# Design review: a minibinder against an archaeal protein kinase

The target is a non-specific serine/threonine protein kinase from Archaea, and the sequence used may be one domain of it.

Target sequence: MAFHPTERLHLGAEAEVWKGEWFGRPAVRKQRRPRSWRHPNLDHRLGVRRMISEARLLIRTRKAGLSVPSVWDLDYEGGQLIIEHLDGRPLIDVLNDESTTEKEANAVLHRVGEAVRCLHRVATTHGDLSSNNILIEGETVHLIDFGLASVEYDVERFGNSHRPSRSR

Starting design, a 64-residue minibinder: MSVEKSIEKLIDENGEPYWVLRARLKYSSGSIQYPSIRVPDNDEDLAEAKDLLDEIVNDAKSRD

Folding the sequences together gives this model.
């Protein structure tokens, strides 16, 4: 088995997310979880369609020039998506760091704003893909932790605020 | 970059056929990646998976 889980990052109603390794590289596995109330075959098909839509939008987002995880594995039957684990410092930690100058913080927020606005255009045009977390690695902005409808609000809040998780 | 693709029809634990699509991507740096897709045996999903693997490979080439 090529994926070796190391840490569960999230357990939600629709998906379980694990950090691990894929052929020795840091990776994230998103495992779809069935909804117990629906007919199993219908629920499975709907979940698989969402997973594939996410994978295609990730690829298209990368093609648009954004730094998002690469897609490494898809299992239609198992409902699994394996993607690249990107390294970096969470945006909030960069902004809270005493060594970050005001000039550096403004430059980072400008690049984040550009990335979030670009993601919103891609998501509006091609689907419901949104990012729940932002990492900073040097001058590169990574958009990670993609999800469903609630993420759309987070993208809007980033676009409406220079510090979306820090209201001063 | 060098790219090797493969497609293989297999039988799962319940006796149902499925396809495994794989690529071996050898970057100019020497790094290797192994993207893969597993789909049920039907024309629509297989055609979609072929297109999707091509998109993954083309993205990797553009970054090499």
């Amino acid at each position: 088995m090529a994926f070796h889980p190391t840490e569960r990052l999230h357990l939600g109603a629709e998906a379980e997310v694990w950090k691990g390794e894929w052929f020795g590289r840091p990776a994230v596995r998103k495992q779809r979880r069935p909804r117990s109330w629906r007919h199993p075959n219908l629920d499975h098909r709907l979940g698989v369609r969402r997973m594939i839509s996410e994978a295609r939008l990730l690829i298209r987002t990368r093609k648009a020039g954004l730094s998002v995880p690469s897609v490494w594995d898809l299992d239609y039957e198992g409902g699994q998506l394996i993607i690249e684990h990107l390294d970096g410092r969470p945006l909030i930690d960069v902004l809270n760091d005493e060594s970050t100058t005001e000039k550096e913080a403004n430059a980072v927020l400008h690049r984040v704003g550009e990335a979030v606005r670009c993601l919103h255009r891609v998501a509006t045009t091609h689907g419901d893909l949104s990012s729940n977390n932002i990492l900073i690695e040097g001058e590169t902005v990574h958009l990670i932790d993609f999800g469903l409808a609630s993420v759309e609000y987070d993208v809007e809040r980033f676009g409406n605020s220079h510090r979306p998780s820090r209201s001063r | 970059m060098s790219v090797e693709k493969s497609i293989e029809k297999l039988i799962d634990e319940n006796g149902e056929p499925y396809w495994v699509l794989r690529a071996r991507l050898k970057y100019s740096s020497g790094s290797i990646q192994y993207p893969s897709i597993r789909v049920p045996d039907n024309d629509e999903d297989l055609a979609e998976a072929k297109d999707l693997l091509d998109e993954i490979v083309n993205d990797a080439k553009s970054r090499d």

The site centres on an exposed strand edge, target W72 to Y76, which includes the acidic D73 and D75. Beside it, a helical face of the target presents I52 and I59 among R49, R56 and R62, while W22, F23 and R25 form another flank. The binder pairs its fourth strand with the exposed edge and lays its helix against the helical face.

All structures and binding changes here are computed predictions, not measurements. Each trial starts from the baseline, meaning the best design so far, and is compared with it.

## The acidic face of the binder helix

Let's talk about E48→L. It is predicted to hurt binding badly. Binder E48 forms a salt bridge with target R49, donates its carbon chain to packing against I52, and accepts a hydrogen bond from Y76. Leucine keeps only the packing, and binder D45 also loses its contacts with target R49 and Y76. Nonpolar contact alone seems a poor replacement for this polar network.

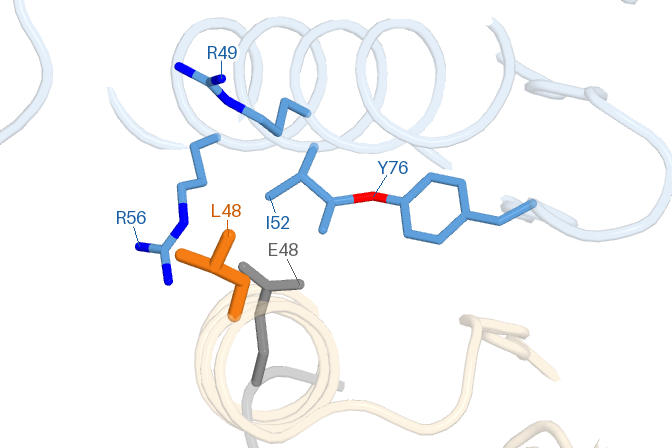
E48→L, with the old side chain in gray, the new one in orange, and target R49, I52, R56 and Y76 in blue. Each close-up shows one of several predicted models, with close polar atoms joined by dashes; the text goes by what most predictions agree on, which may be fewer bonds.

E55→V yields a binder that is expected to grip the target much less firmly than the baseline. Valine still touches target I59 but cannot form the salt bridge with R56, and binder E48 loses its hydrogen bond to target Y76. Either loss could contribute, as could the poor fit of a β-branched residue in a helix.

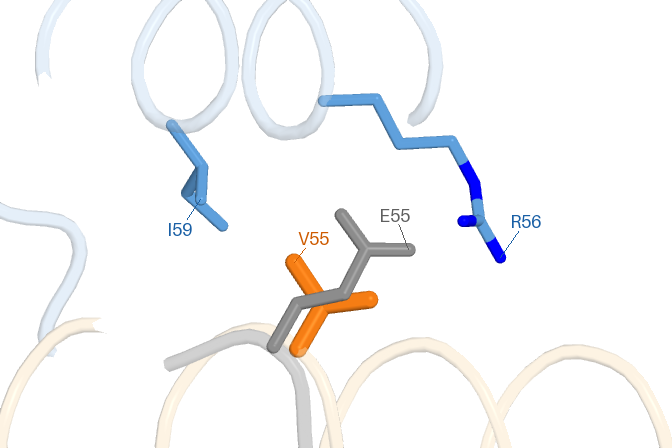
E55→V beside target R56 and I59.

## The pairing strand and the residues leading into it

The Q33→W/I37→S/R38→W variant probably binds the target far worse, by the prediction. In the baseline, binder Q33 rests on target W72, binder I37 on target L74 and Y76, and binder R38 pairs with target D73 and D75. The variant has no reliable placement. Losing both packing and charge is a plausible cause, but no single substitution can be blamed.

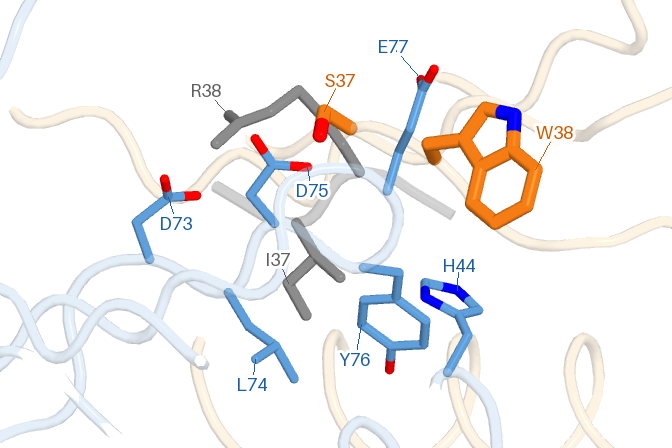
R38→W and I37→S along target D73 to E77.

As for R38→D, the binder ends up with far weaker predicted binding. Besides its salt bridges, binder R38 makes backbone hydrogen bonds with target L74 and Y76. With aspartate, no dependable complex emerges, presumably because a negative charge now faces target D73 and D75.

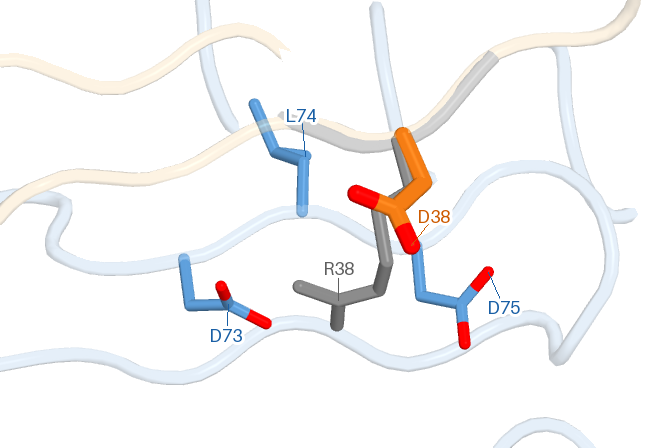
R38→D, superimposed on the baseline pose, with target D73, L74 and D75.

After R38→Y, the modelled binder likely binds far more loosely. Its position on the target is again uncertain. Tyrosine is neutral, so repulsion cannot account for both results at this position. The shared loss is arginine's positive charge, which the target's aspartates appear to need.

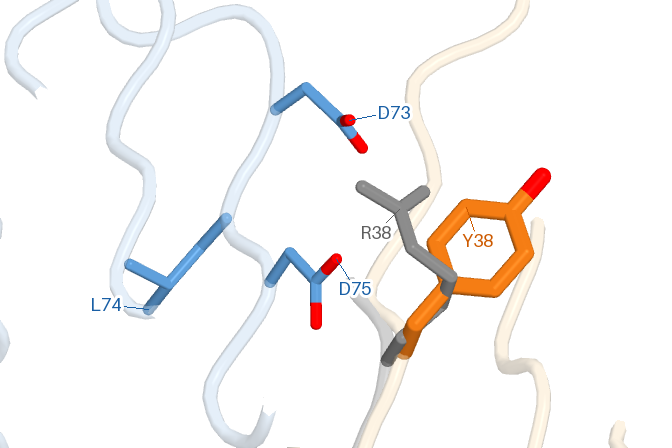
R38→Y near target D73, L74 and D75.

When S31→Y/S36→N/V39→F is introduced, the computed complex is much weaker. Binder S31 only grazes target R25, but S36 pairs its backbone with target W72 and L74 and hydrogen bonds to D73, while binder V39 lies against target Y76. The variant cannot be placed with confidence. Larger side chains may crowd the paired strands, though their separate effects are unknown.

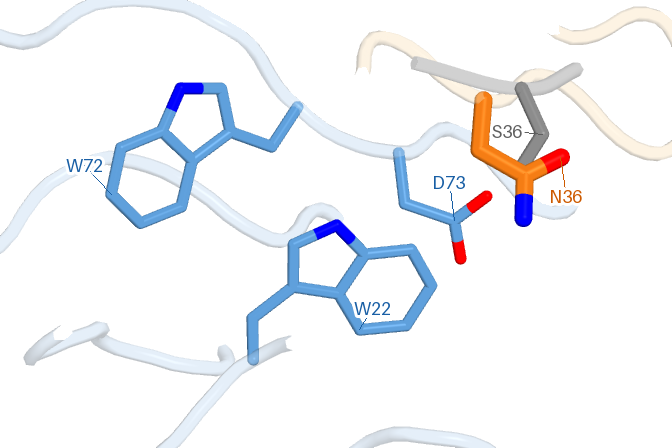
S36→N with target W22, W72 and D73.

Let's talk about Y34→L. It hurts predicted binding severely. Binder Y34 sits in the loop before the pairing strand and leans on target F23, and the leucine variant has no well-defined binding mode. A broad aromatic ring may be needed to seat this loop.

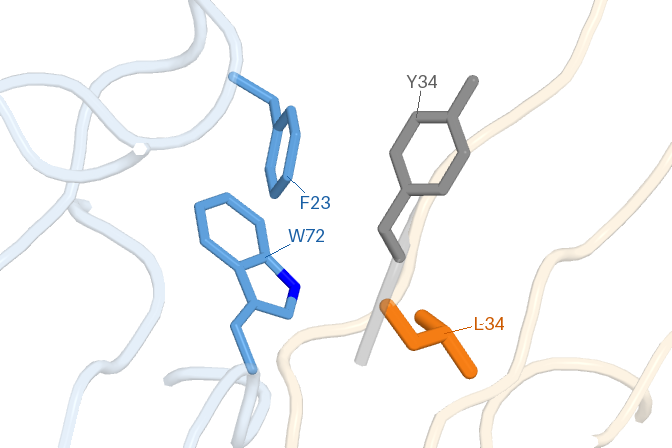
Y34→L, superimposed on the baseline pose, with target F23 and W72.

## Packing around target W72 and Y76

A49→G yields a binder predicted to grip the target about as firmly as the baseline. Alanine and glycine both merely brush target Y76 from the binder helix, so little changes at the interface. The starting design remains the baseline.

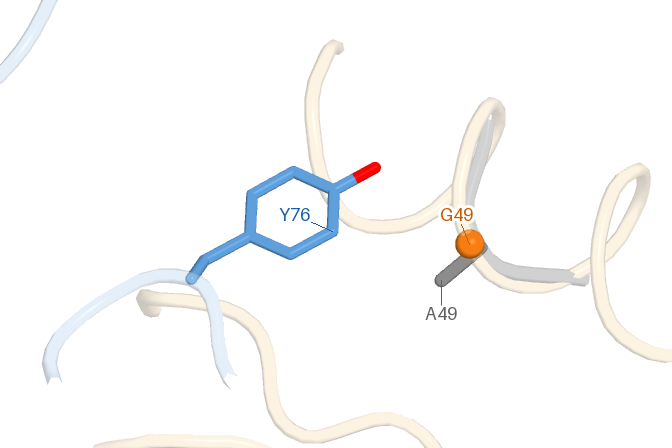
A49→G next to target Y76.

The Q33→L variant probably binds the target better, as modelled. On the binder's third strand, glutamine packs against target W72, whereas leucine reaches both W72 and R25. A nonpolar side chain plausibly suits the surface made by the indole ring and the arginine's carbon chain. Q33→L enters the baseline.

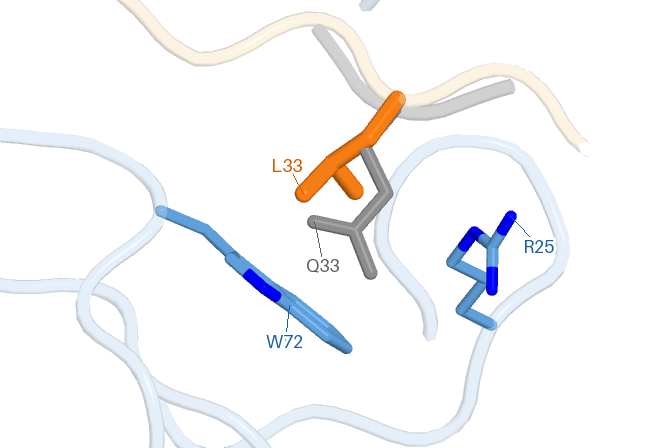
Q33→L with target R25 and W72.

As for I37→V, the binder ends up with about the same predicted binding. Valine is one carbon shorter but keeps the contacts with target L74 and Y76, and its β-branched shape suits a strand. The baseline retains isoleucine.

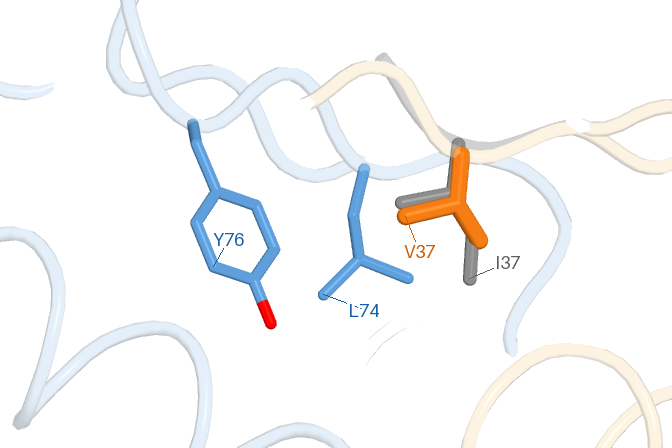
I37→V against target L74 and Y76.

## The binder helix along the target's arginines

After D51→E/E55→L/A60→N, the modelled binder likely binds tighter. Binder D51 scarcely reaches target R56, but the longer E51 takes over the salt bridge that position 55 gives up. Binder L55 keeps the contact with target I59, and leucine suits a helix better than the valine tried earlier.

Binder N60 hydrogen bonds to target W72 and the V71 backbone, where alanine had no lasting contact. Binder S31 gains a hydrogen bond to target R25, and binder R63 trades packing on target R62 for a hydrogen bond to S70 and a salt bridge with E84. The credit cannot be divided, and all three substitutions enter the baseline.

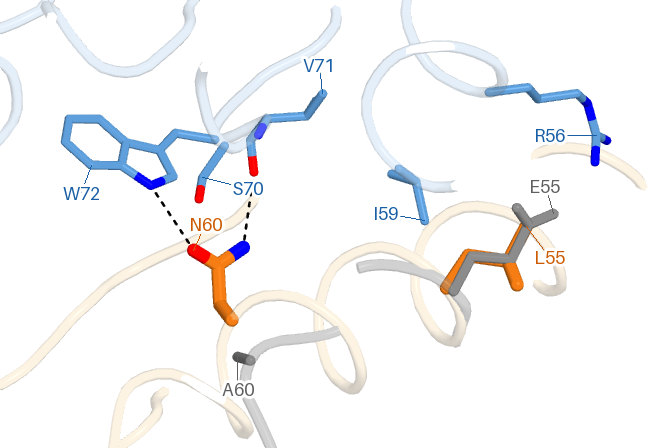
E55→L and A60→N with target R56, I59, S70, V71 and W72.

When I32→V/E48→Q/E51→A is introduced, the predicted complex is far weaker. Binder V32 preserves a backbone hydrogen bond to target R25. Binder Q48 touches target I52 but loses the links to R49 and Y76, and binder A51 no longer holds target R56. The bond from binder N60 to target W72 also disappears. Neutralizing both acids opposite a basic surface may be the cost, though neither is isolated here.

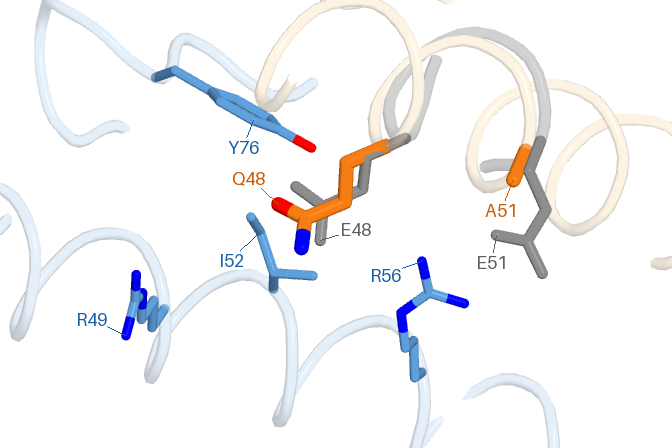
E48→Q and E51→A facing target R49, I52, R56 and Y76.

Let's talk about S62→A. It leaves predicted binding essentially unchanged. Near the end of the binder helix, serine hardly meets target R62 and alanine makes no persistent contact, so there seems little to lose. The baseline keeps serine.

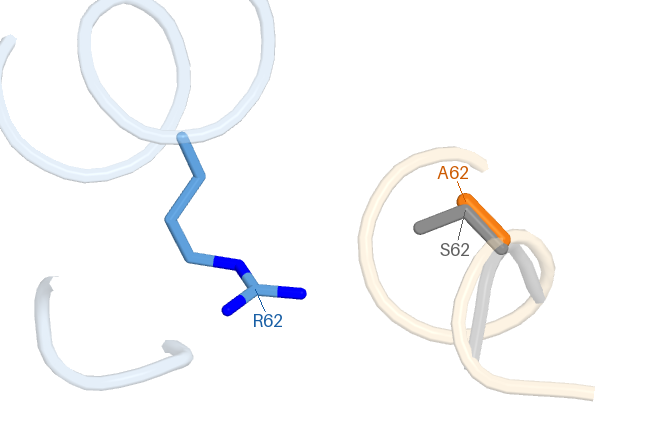
S62→A near target R62.

P35→F/E48→Y/L55→V yields a binder expected to grip the target far less firmly. In the baseline, binder P35 skims target W72, binder E48 holds target R49 and Y76, and binder L55 covers target I59. The variant's placement is too uncertain for its contacts to explain the result. Loop shape, charge pairing and helix stability could all suffer.

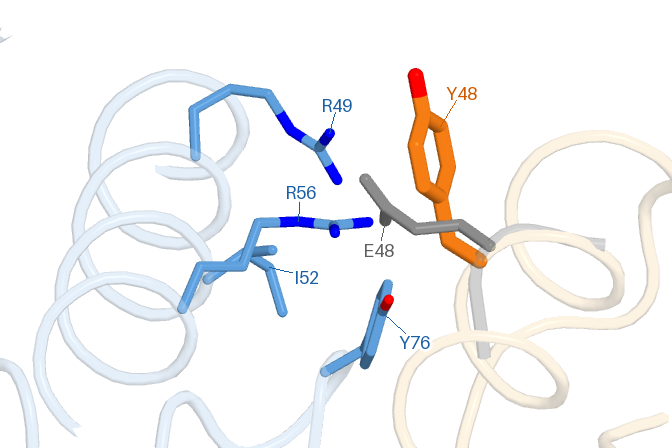
E48→Y, superimposed on the baseline pose, with target R49, I52, R56 and Y76.

The E51→Q variant probably binds the target about equally, by the prediction. The salt bridge with target R56 disappears, and packing on target I52 passes from binder L52 to binder E48. A bridge to R56 therefore looks dispensable here, which makes it a doubtful sole explanation for the earlier results at positions 51 and 55. The baseline keeps E51.

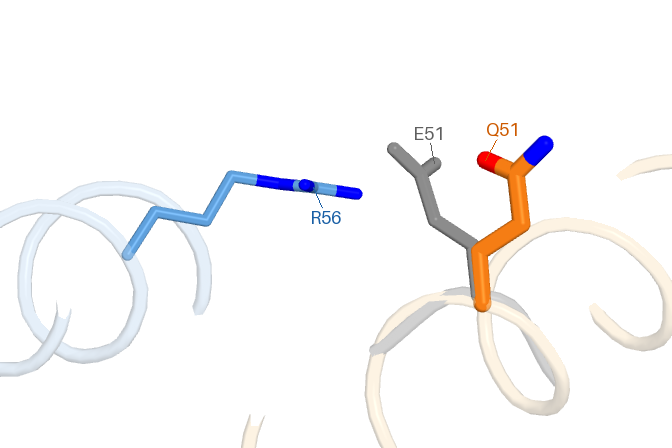
E51→Q opposite target R56.

As for I37→V/E48→Q/D59→E, the binder ends up binding about as well as before in the prediction. Binder V37 packs as isoleucine does. Binder E59 retains the salt bridge with target R62 and also reaches I59 and S70, while binder Y34 gains a backbone hydrogen bond to target W22.

Binder Q48 loses target R49 but this time keeps the hydrogen bond to Y76. That bond may matter more than the charge, or the new contacts may offset a loss. The baseline is unchanged.

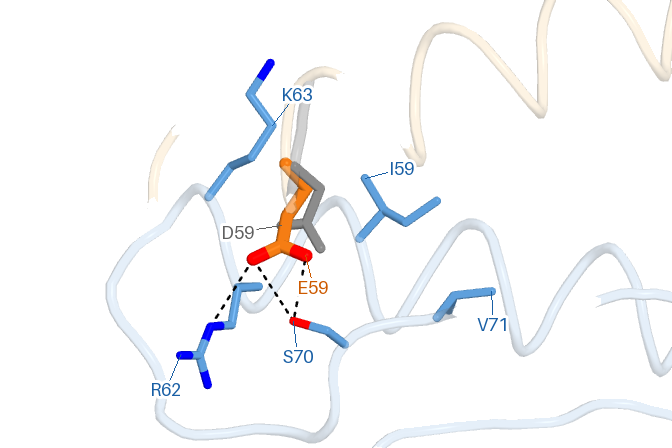
D59→E among target I59, R62, K63, S70 and V71.

## The flanks and centre of the interface

After L33→F/Y34→M/R63→Y, the modelled binder likely binds much more loosely. Binder F33 adds contact with target W22, but M34 only grazes target F23, where tyrosine packed. Binder Y63 hydrogen bonds to target R62 in place of arginine's links to target S70 and E84. Binder N60 picks up target S70, while binder S31 releases target R25. The loss of the ring at position 34 echoes Y34→L, although the other substitutions may share the blame.

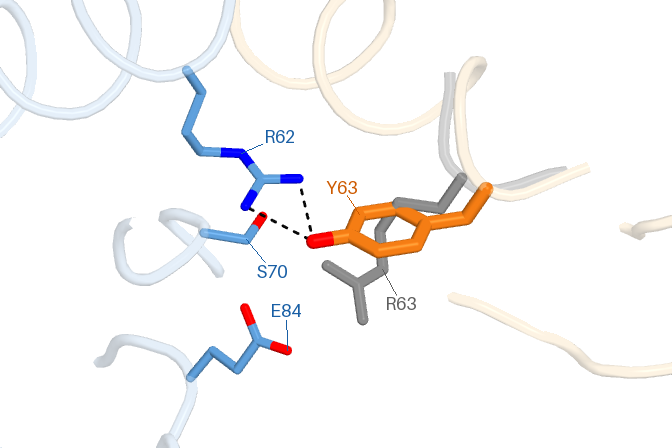
R63→Y with target R62, S70 and E84.

When L33→V/V39→T/L52→R is introduced, the computed complex is far weaker. All three baseline residues provide packing: L33 on target R25 and W72, V39 on target Y76, and L52 on target I52 and L74. No trustworthy pose results. Placing arginine on a nonpolar patch near the target's own arginines is a plausible cause, but it is not tested alone.

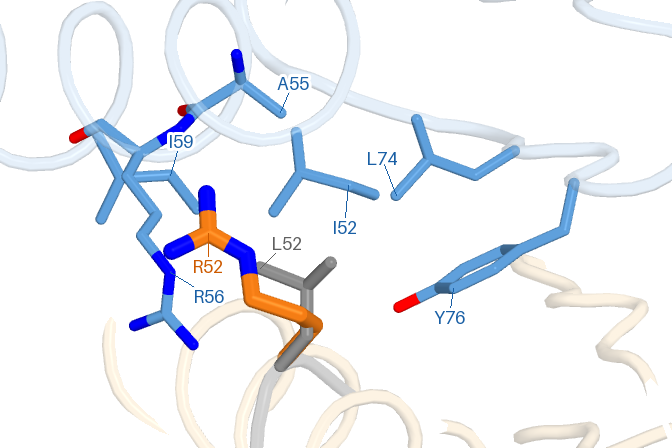
L52→R, superimposed on the baseline pose, with target I52, A55, R56, I59, L74 and Y76.

## What the target wants from a binder

The best design carries Q33→L/D51→E/E55→L/A60→N. Its interface is modelled with confidence, and it is predicted to bind far better than the start.

Final sequence: MSVEKSIEKLIDENGEPYWVLRARLKYSSGSILYPSIRVPDNDEDLAEAKELLDLIVNDNKSRD

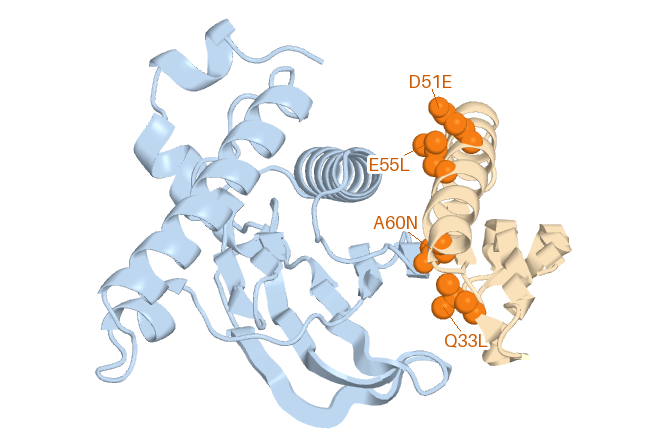
The whole final complex, with the target in pale blue, the binder in pale orange, and side chains that differ from the start as orange spheres.

The predictions favor a binder strand paired with target W72 to Y76, with arginine at binder position 38 facing target D73 and D75. Around it, they support keeping binder S36 and V39, isoleucine or valine at 37, and tyrosine at 34 against target F23. Leucine at binder position 33, over target R25 and W72, is the only gain traced to a single substitution.

On the binder helix, they favor a polar residue at 48 that hydrogen bonds to target Y76, with glutamate also reaching target R49. The best design has nonpolar residues at 52, 55 and 56, an acid at 59 for target R62, and N60 and R63 making polar contacts, though support for these comes from combined substitutions or the modelled structure. Binder positions 49, 51 and 62 tolerate the modest single changes tried.

The predictions argue against removing the binder's positive charge at 38 or its ring at 34, and against leucine at 48 or valine at 55. Less directly, they also discourage added bulk along the pairing strand and a positive charge at 52.